Scientist: A phenylalanine on one strand of the target, a bacterial ABM domain-containing protein, lies against two helices of a 91-residue minibinder.

The target sequence is: MYGLIGKMRAARGKRDAVMDVLRETTGALPGCLSYVIAIDPVDADAIWVTEVWTDQASHKASLQLPEVQAAIAKARPFIAGFEFQVETQPVGGFGLPRAEAG

The binder starts as: SKEELRKLRELYEELRDAYENNLSSSIVIRIAFKIFMIAEESPSEAFQEFAKELLDEVFDLLENPDALFEFAKWFLKDFKKAIKEIEKEEQ

The two are predicted to dock like this:
Amino acid sequence: MYGLIGKMRAARGKRDAVMDVLRETTGALPGCLSYVIAIDPVDADAIWVTEVWTDQASHKASLQLPEVQAAIAKARPFIAGFEFQVETQPVGGFGLPRAEAG
Amino acid sequence: SKEELRKLRELYEELRDAYENNLSSSIVIRIAFKIFMIAEESPSEAFQEFAKELLDEVFDLLENPDALFEFAKWFLKDFKKAIKEIEKEEQ
């Protein structure tokens, strides 16, 4: 499994606009196992996105999908930056498909 | 301001060190974010223009992570140019 944990900053007063775009695009994508969007409880401009994919190739392929590209383009004017984005190697967890190794 | 320039020069050295020793998307995205935070409070038109361009380049990197090396080369070059333009404004 391939994981991403990111924190982005919305432009002032635009966090809800970013959240609306993200909610519109959280439909099932090929190889997406989990896609969690959350607001930061302290920073009113911050949004967390936690993703789990079957593999990195599935995530890379999603970035070329027209619906994903359209969502990114729609959100771009409301995003002020990306505080960080880190890769992980998920090994399992509640709500995820069980790996055969177990 | 002089404080603004000092912070930017420190971030440039951080970027150069990362490029030479330990380049990753996580590092360059974080450096870009610190630049954006400084730009939010800056009256400098040259800096604001660079920050807008940098944000677009960060989006492009997020959409094509394999472009990390080309992004970092551009970032080093254009950030140095932006600092020089800001230095001229401070005179």

What surrounds that ring?

Colleague: It is target F82, met by binder I29 and F33 from helix 2 and V58, F59 and L62 from helix 3. Structures and binding outcomes alike are computed predictions here, not measurements.

Scientist: What does the binder swap I29E do, given that the isoleucine touches target F82?

Colleague: Predicted binding is reduced. The glutamate finds no lasting partner, the binder shifts, and its S26 loses a hydrogen bond to the backbone of target Q85. A charge probably suits that nonpolar ring poorly.

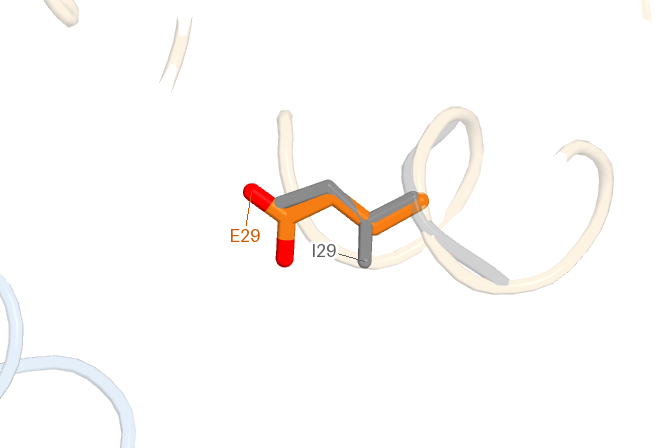
Binder I29E, with the old binder overlaid on the new pose and no target residue near enough to draw; close-ups show old side chains gray, new ones orange and target residues blue. Only one of the repeated predictions is pictured each time, with dashes for its possible hydrogen bonds; the text follows the consensus of the predictions, so the two can differ.

Scientist: And I29Y, R30Y and F59Y together? Besides I29 on target F82, R30 grazes target E83 and F59 nestles among target I72, R76, I79 and F82.

Colleague: That mutant comes out far behind in the prediction, with no reliable placement. The tyrosines may crowd the interface, but their effects can't be separated.

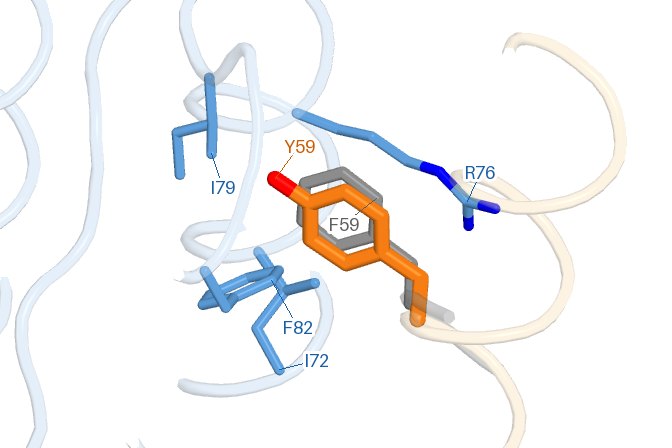
Binder F59Y with target I72, R76, I79 and F82.

Scientist: What about E63M in helix 3, where the glutamate rests against target I72?

Colleague: Predicted affinity rises, and this becomes the parent sequence. Methionine keeps target I72 and adds target L63, plausibly because a flexible, nonpolar chain suits that hydrophobic patch.

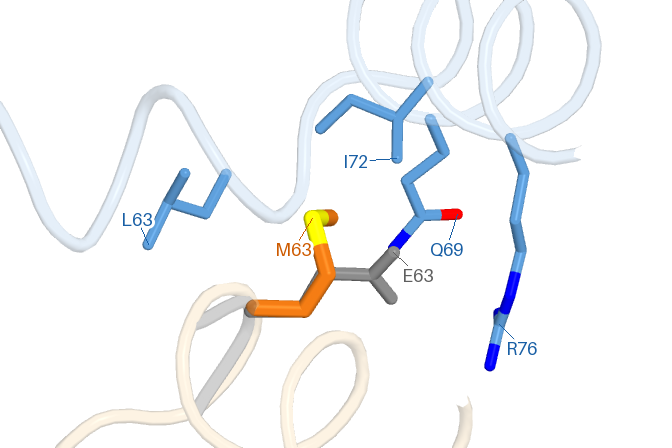
Binder E63M with target L63, Q69, I72 and R76.

Scientist: Binder F33 lies against target R9, F82 and E83. How does F33I fare?

Colleague: It is expected to hurt badly, and the binder has no convincing docked position. A shorter, branched side chain probably can't replace the ring's broad face.

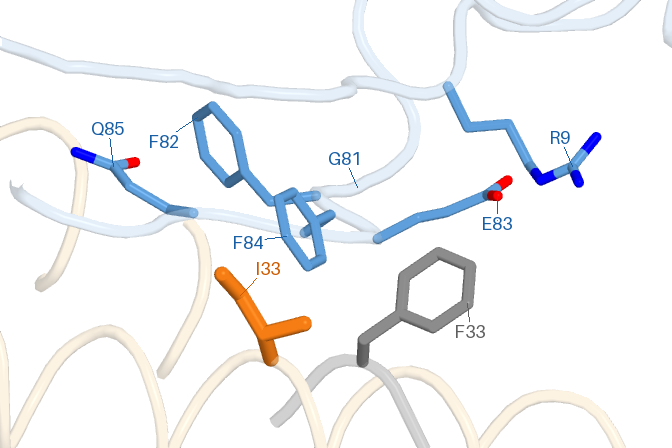
Binder F33I with target R9 and G81 through Q85.

Scientist: And L55V, shortening the helix 3 leucine that touches target A80?

Colleague: Predicted binding is essentially unchanged, so the parent sequence keeps leucine. Valine meets target G81 while binder F36 moves from there to target A80, perhaps an even trade. Binder E40 loses its salt bridge to target R9 at no evident cost.

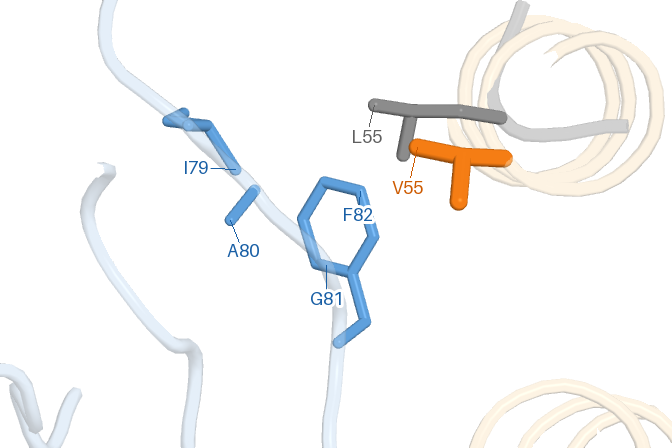
Binder L55V with target I79, A80, G81 and F82.

Scientist: Suppose S26G, D56E and L62S come together. S26 hydrogen-bonds to target Q85, D56 holds target R76 by a salt bridge and a backbone hydrogen bond, and L62 touches target F82.

Colleague: Predicted affinity falls steeply, leaving no dependable complex. Losing nonpolar cover and disturbing polar anchors could both contribute.

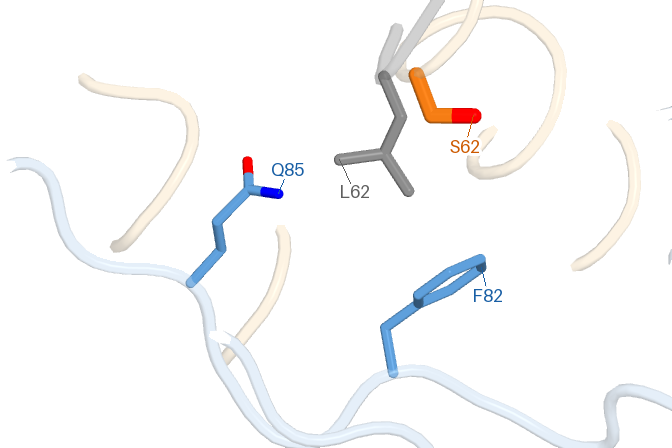
Binder L62S with target F82 and Q85.

Scientist: What if F33K replaces the ring beside target R9, F82 and E83?

Colleague: It is expected to be a weaker binder. Lysine still reaches target F82 and forms a salt bridge with target E83, but binder I29 and E40 lose their contacts. Its length and that bridge may explain why it costs less than isoleucine.

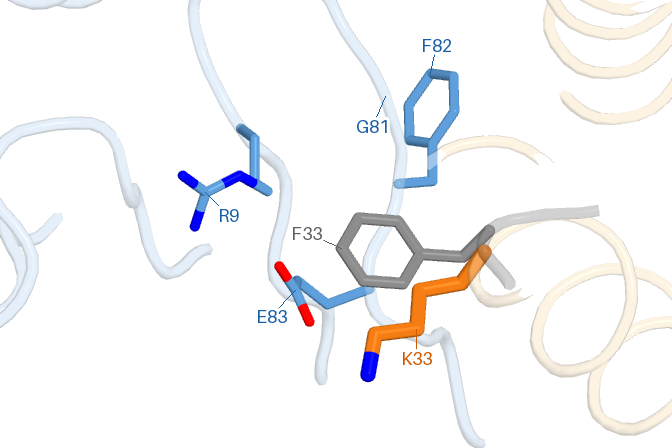
Binder F33K with target R9, G81, F82 and E83.

Scientist: How about S26E in helix 2, where serine bonds to the backbone of target Q85?

Colleague: It comes out ahead in the prediction and joins E63M in the parent sequence. The hydrogen bond goes, but glutamate lies against target V86, while binder R30 gains target F84 and binder F33 regains target G81. Broader contact along the strand probably outweighs the loss.

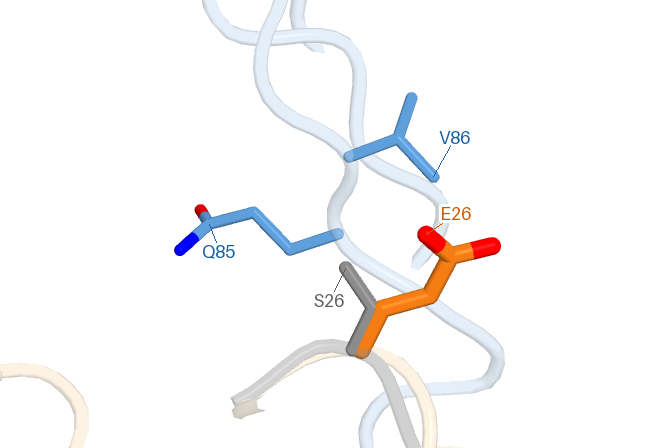
Binder S26E with target Q85 and V86.

Scientist: Take L55F, F59D and L62F. All the old residues now touch target F82, with L55 also on target A80 and F59 on target I72, R76 and I79.

Colleague: Predicted binding is greatly reduced, and no trustworthy arrangement emerges. Aspartate would put a charge among nonpolar groups, and the new rings may not fit.

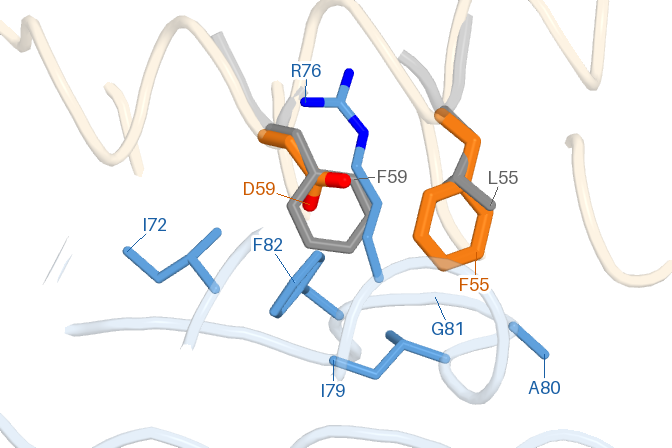
Binder L55F and F59D, overlaid on the earlier pose, with target I72, R76 and I79 through F82.

Scientist: What of E26M, F59V and D66E? E26 touches target V86, F59 fills its pocket between target I72 and F82, and D66, in a loop, pairs with target K60.

Colleague: Together they are expected to hurt a great deal. The salt bridge survives, but methionine only skims target V86, and valine retains just target F82. An underfilled pocket is a likely contributor.

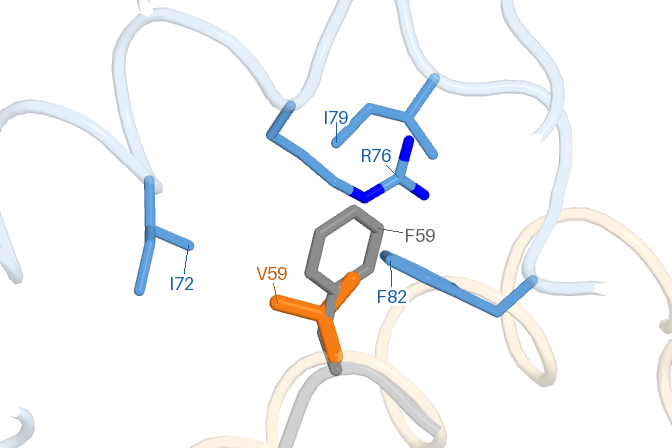
Binder F59V with target I72, R76, I79 and F82.

Scientist: And F33Q, L55K and F59H? F33 spans target R9 and G81 through E83, L55 meets target A80 and F82, and F59 occupies that same pocket.

Colleague: This mutant lands far behind in the prediction, its placement uncertain. Making so much of the hydrophobic face polar probably undermines it.

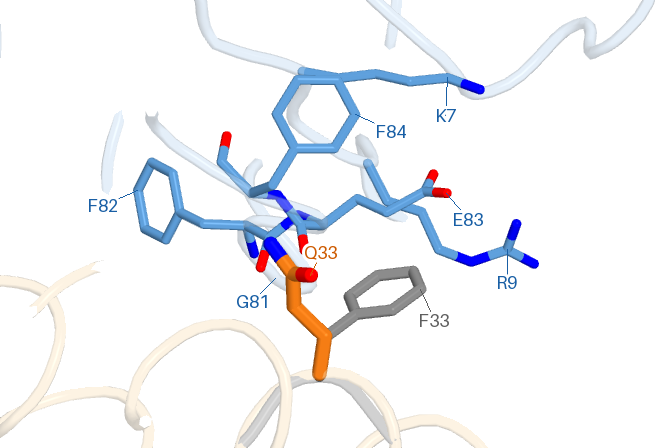
Binder F33Q, overlaid on the earlier pose, with target K7, R9 and G81 through F84.

Scientist: Consider R30W, F36L and L62V, whose old residues touch target F84, G81 and F82 respectively.

Colleague: Predicted affinity holds about level, so the parent sequence stays. Tryptophan meets target E83, leucine brushes target A80 and G81, and valine keeps target F82 while adding a backbone hydrogen bond to target Q85. The binder's loop also reaches target E87 and Q56, so gains may offset losses.

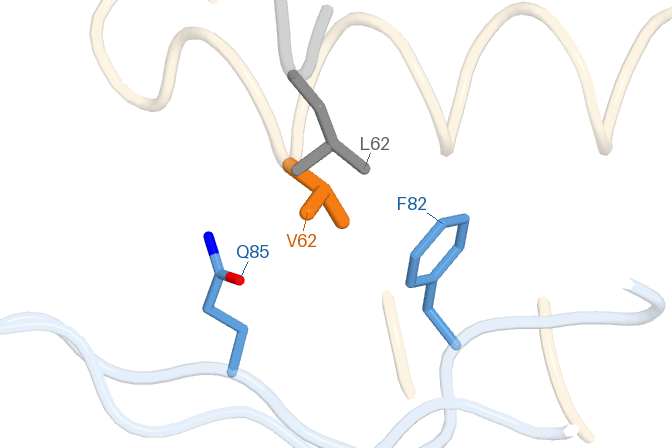
Binder L62V with target F82 and Q85.

Scientist: What happens with E26D, F33Y and F59Y? E26 sits on target V86, and the two rings flank target F82.

Colleague: A much weaker binder is expected. Aspartate hardly reaches the strand, binder Y33 lacks the contact with target G81, and binder M63 loses target L63. Binder Y59 keeps its neighbors and hydrogen-bonds to the backbone of target I72 and R76. Accommodating that hydroxyl, or shortening residue 26, may loosen the fit elsewhere.

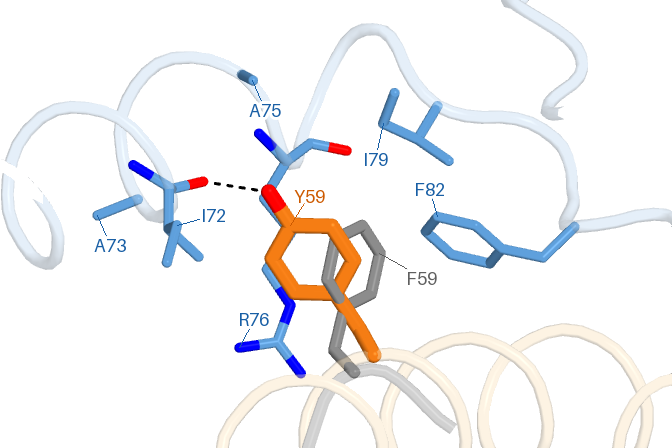
Binder F59Y with target I72, A73, A75, R76, I79 and F82.

Scientist: And D17S, F33Y and E45K? D17 in helix 1 and E45 in helix 3 have no stable target partners, while F33 covers target R9 and G81 through E83.

Colleague: Predicted binding is about the same, and none is kept. Tyrosine preserves the ring's contacts, and binder M63 adds target Q69. That suggests F33Y alone doesn't account for the previous drop.

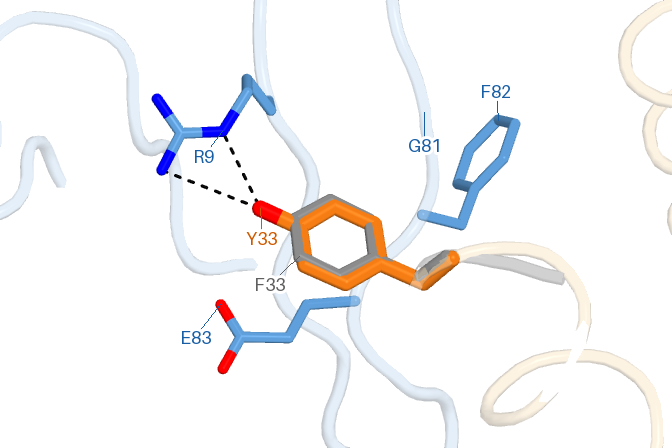
Binder F33Y with target R9, G81, F82 and E83.

Scientist: Binder S25, in helix 2, makes no lasting target contact. What does S25K do?

Colleague: The prediction hardly moves, so serine stays. Lysine hydrogen-bonds to target Q85, but binder D60 loses its salt bridge to target R76, possibly cancelling the gain.

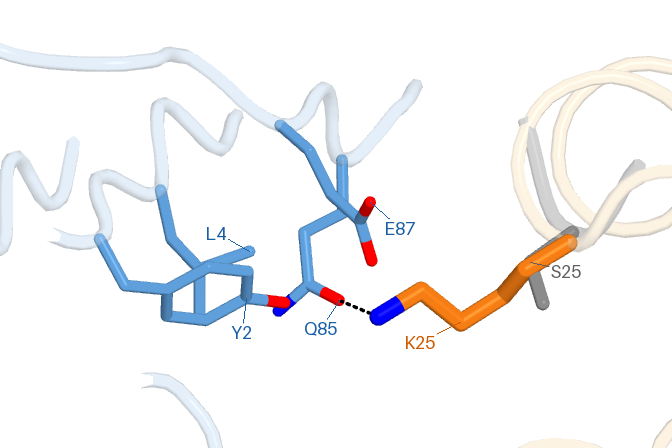
Binder S25K with target Y2, L4, Q85 and E87.

Scientist: And F59K, replacing the ring amid target I72, R76, I79 and F82?

Colleague: Predicted affinity falls sharply, with no credible binding position. Lysine probably fills the pocket poorly while bringing a positive charge near target R76.

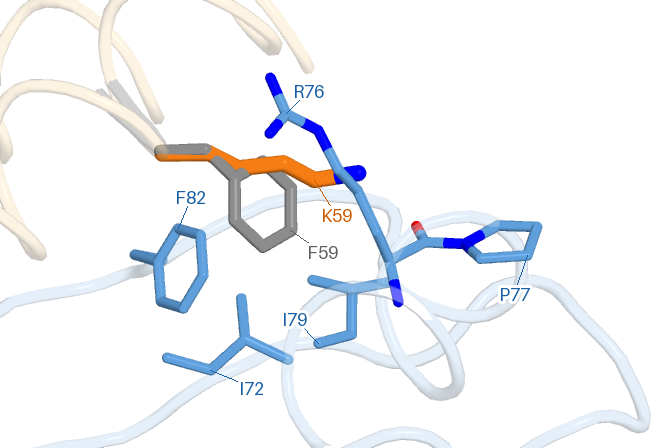
Binder F59K, overlaid on the earlier pose, with target I72, R76, P77, I79 and F82.

Scientist: How about F33Y, F36L and Q91N? F33 covers target R9 and G81 through E83, F36 touches target G81, and the terminal Q91 has no steady partner.

Colleague: Predicted binding is improved, and all three enter the parent sequence. Tyrosine keeps the ring's contacts, leucine grazes target A80 and G81, asparagine stays free, and binder M63 gains target Q69. Similar changes appear in neutral mutants, so the contacts don't explain this gain.

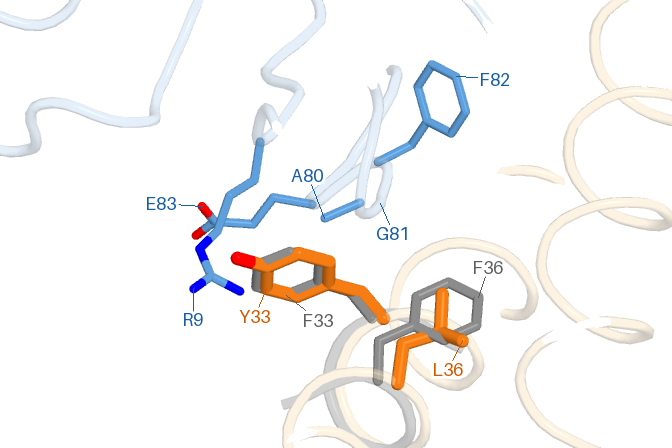
Binder F33Y and F36L with target R9 and A80 through E83.

Scientist: What about R16K and E20K in helix 1, with A67K in the loop? None of the old residues holds on to the target.

Colleague: Expected binding is roughly unchanged, and they aren't carried forward. The lysines stay off the interface, which probably explains it, although binder D60 loses its bridge to target R76.

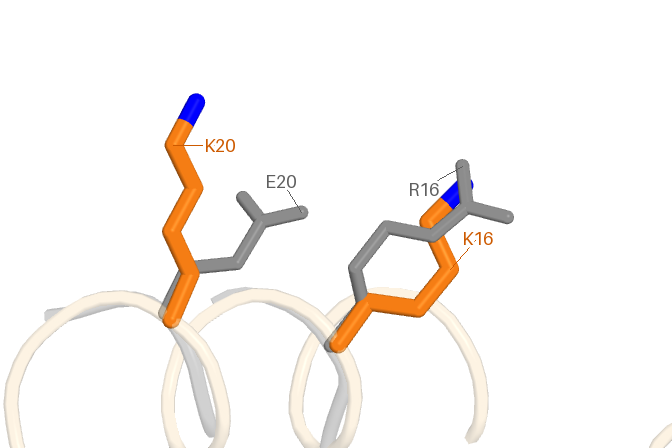
Binder R16K and E20K, with no target residue close enough to show.

Scientist: And R30Y, D56Y and P65W? R30 touches target F84, D56 anchors target R76, and the loop's P65 rests on target L63.

Colleague: They are expected to hurt severely, and no well-defined complex results. Added bulk, a lost salt bridge or a reshaped loop could each be responsible.

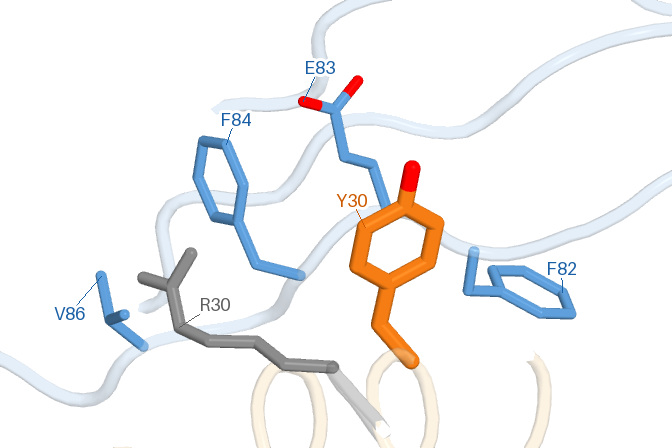
Binder R30Y, overlaid on the earlier pose, with target F82, E83, F84 and V86.

Scientist: Which design comes out best overall?

Colleague: The one carrying S26E, F33Y, F36L, E63M and Q91N. It is far ahead of the start in predicted binding, with a confidently modelled interface.

Its sequence is: SKEELRKLRELYEELRDAYENNLSSEIVIRIAYKILMIAEESPSEAFQEFAKELLDEVFDLLMNPDALFEFAKWFLKDFKKAIKEIEKEEN

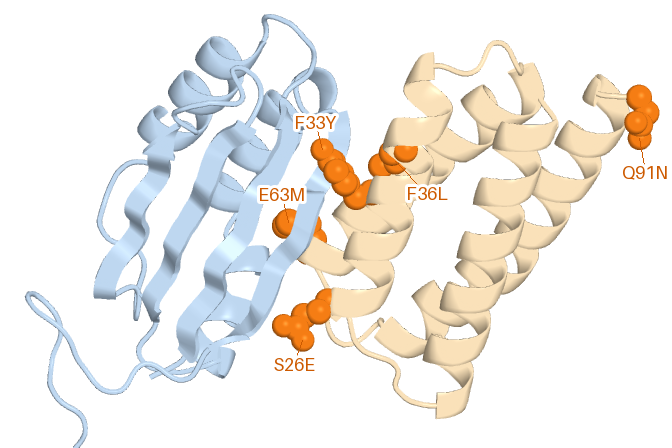
The final complex, with the target pale blue, the binder pale orange and side chains that differ from the start as orange spheres.

Scientist: So what does this target want from a binder?

Colleague: The predictions favor nonpolar cover around target F82 from binder I29, V58, F59 and L62, with phenylalanine at 59 also reaching target I72, R76 and I79. They favor phenylalanine or tyrosine at binder position 33, across target R9 and the strand. At the edges, binder M63 suits target L63 and I72, and binder E26 reaches target V86. Binder D56 and D66 pair with target R76 and K60, though neither is tested alone.

Valine appears tolerable at binder positions 55 and 62, the latter seen only alongside other swaps. The predictions argue against glutamate at 29, isoleucine or lysine at 33, and replacing F59: every mutant that does so falls far behind, though only lysine is tested alone. An added hydrogen bond or salt bridge is not expected to help reliably when the surrounding packing suffers.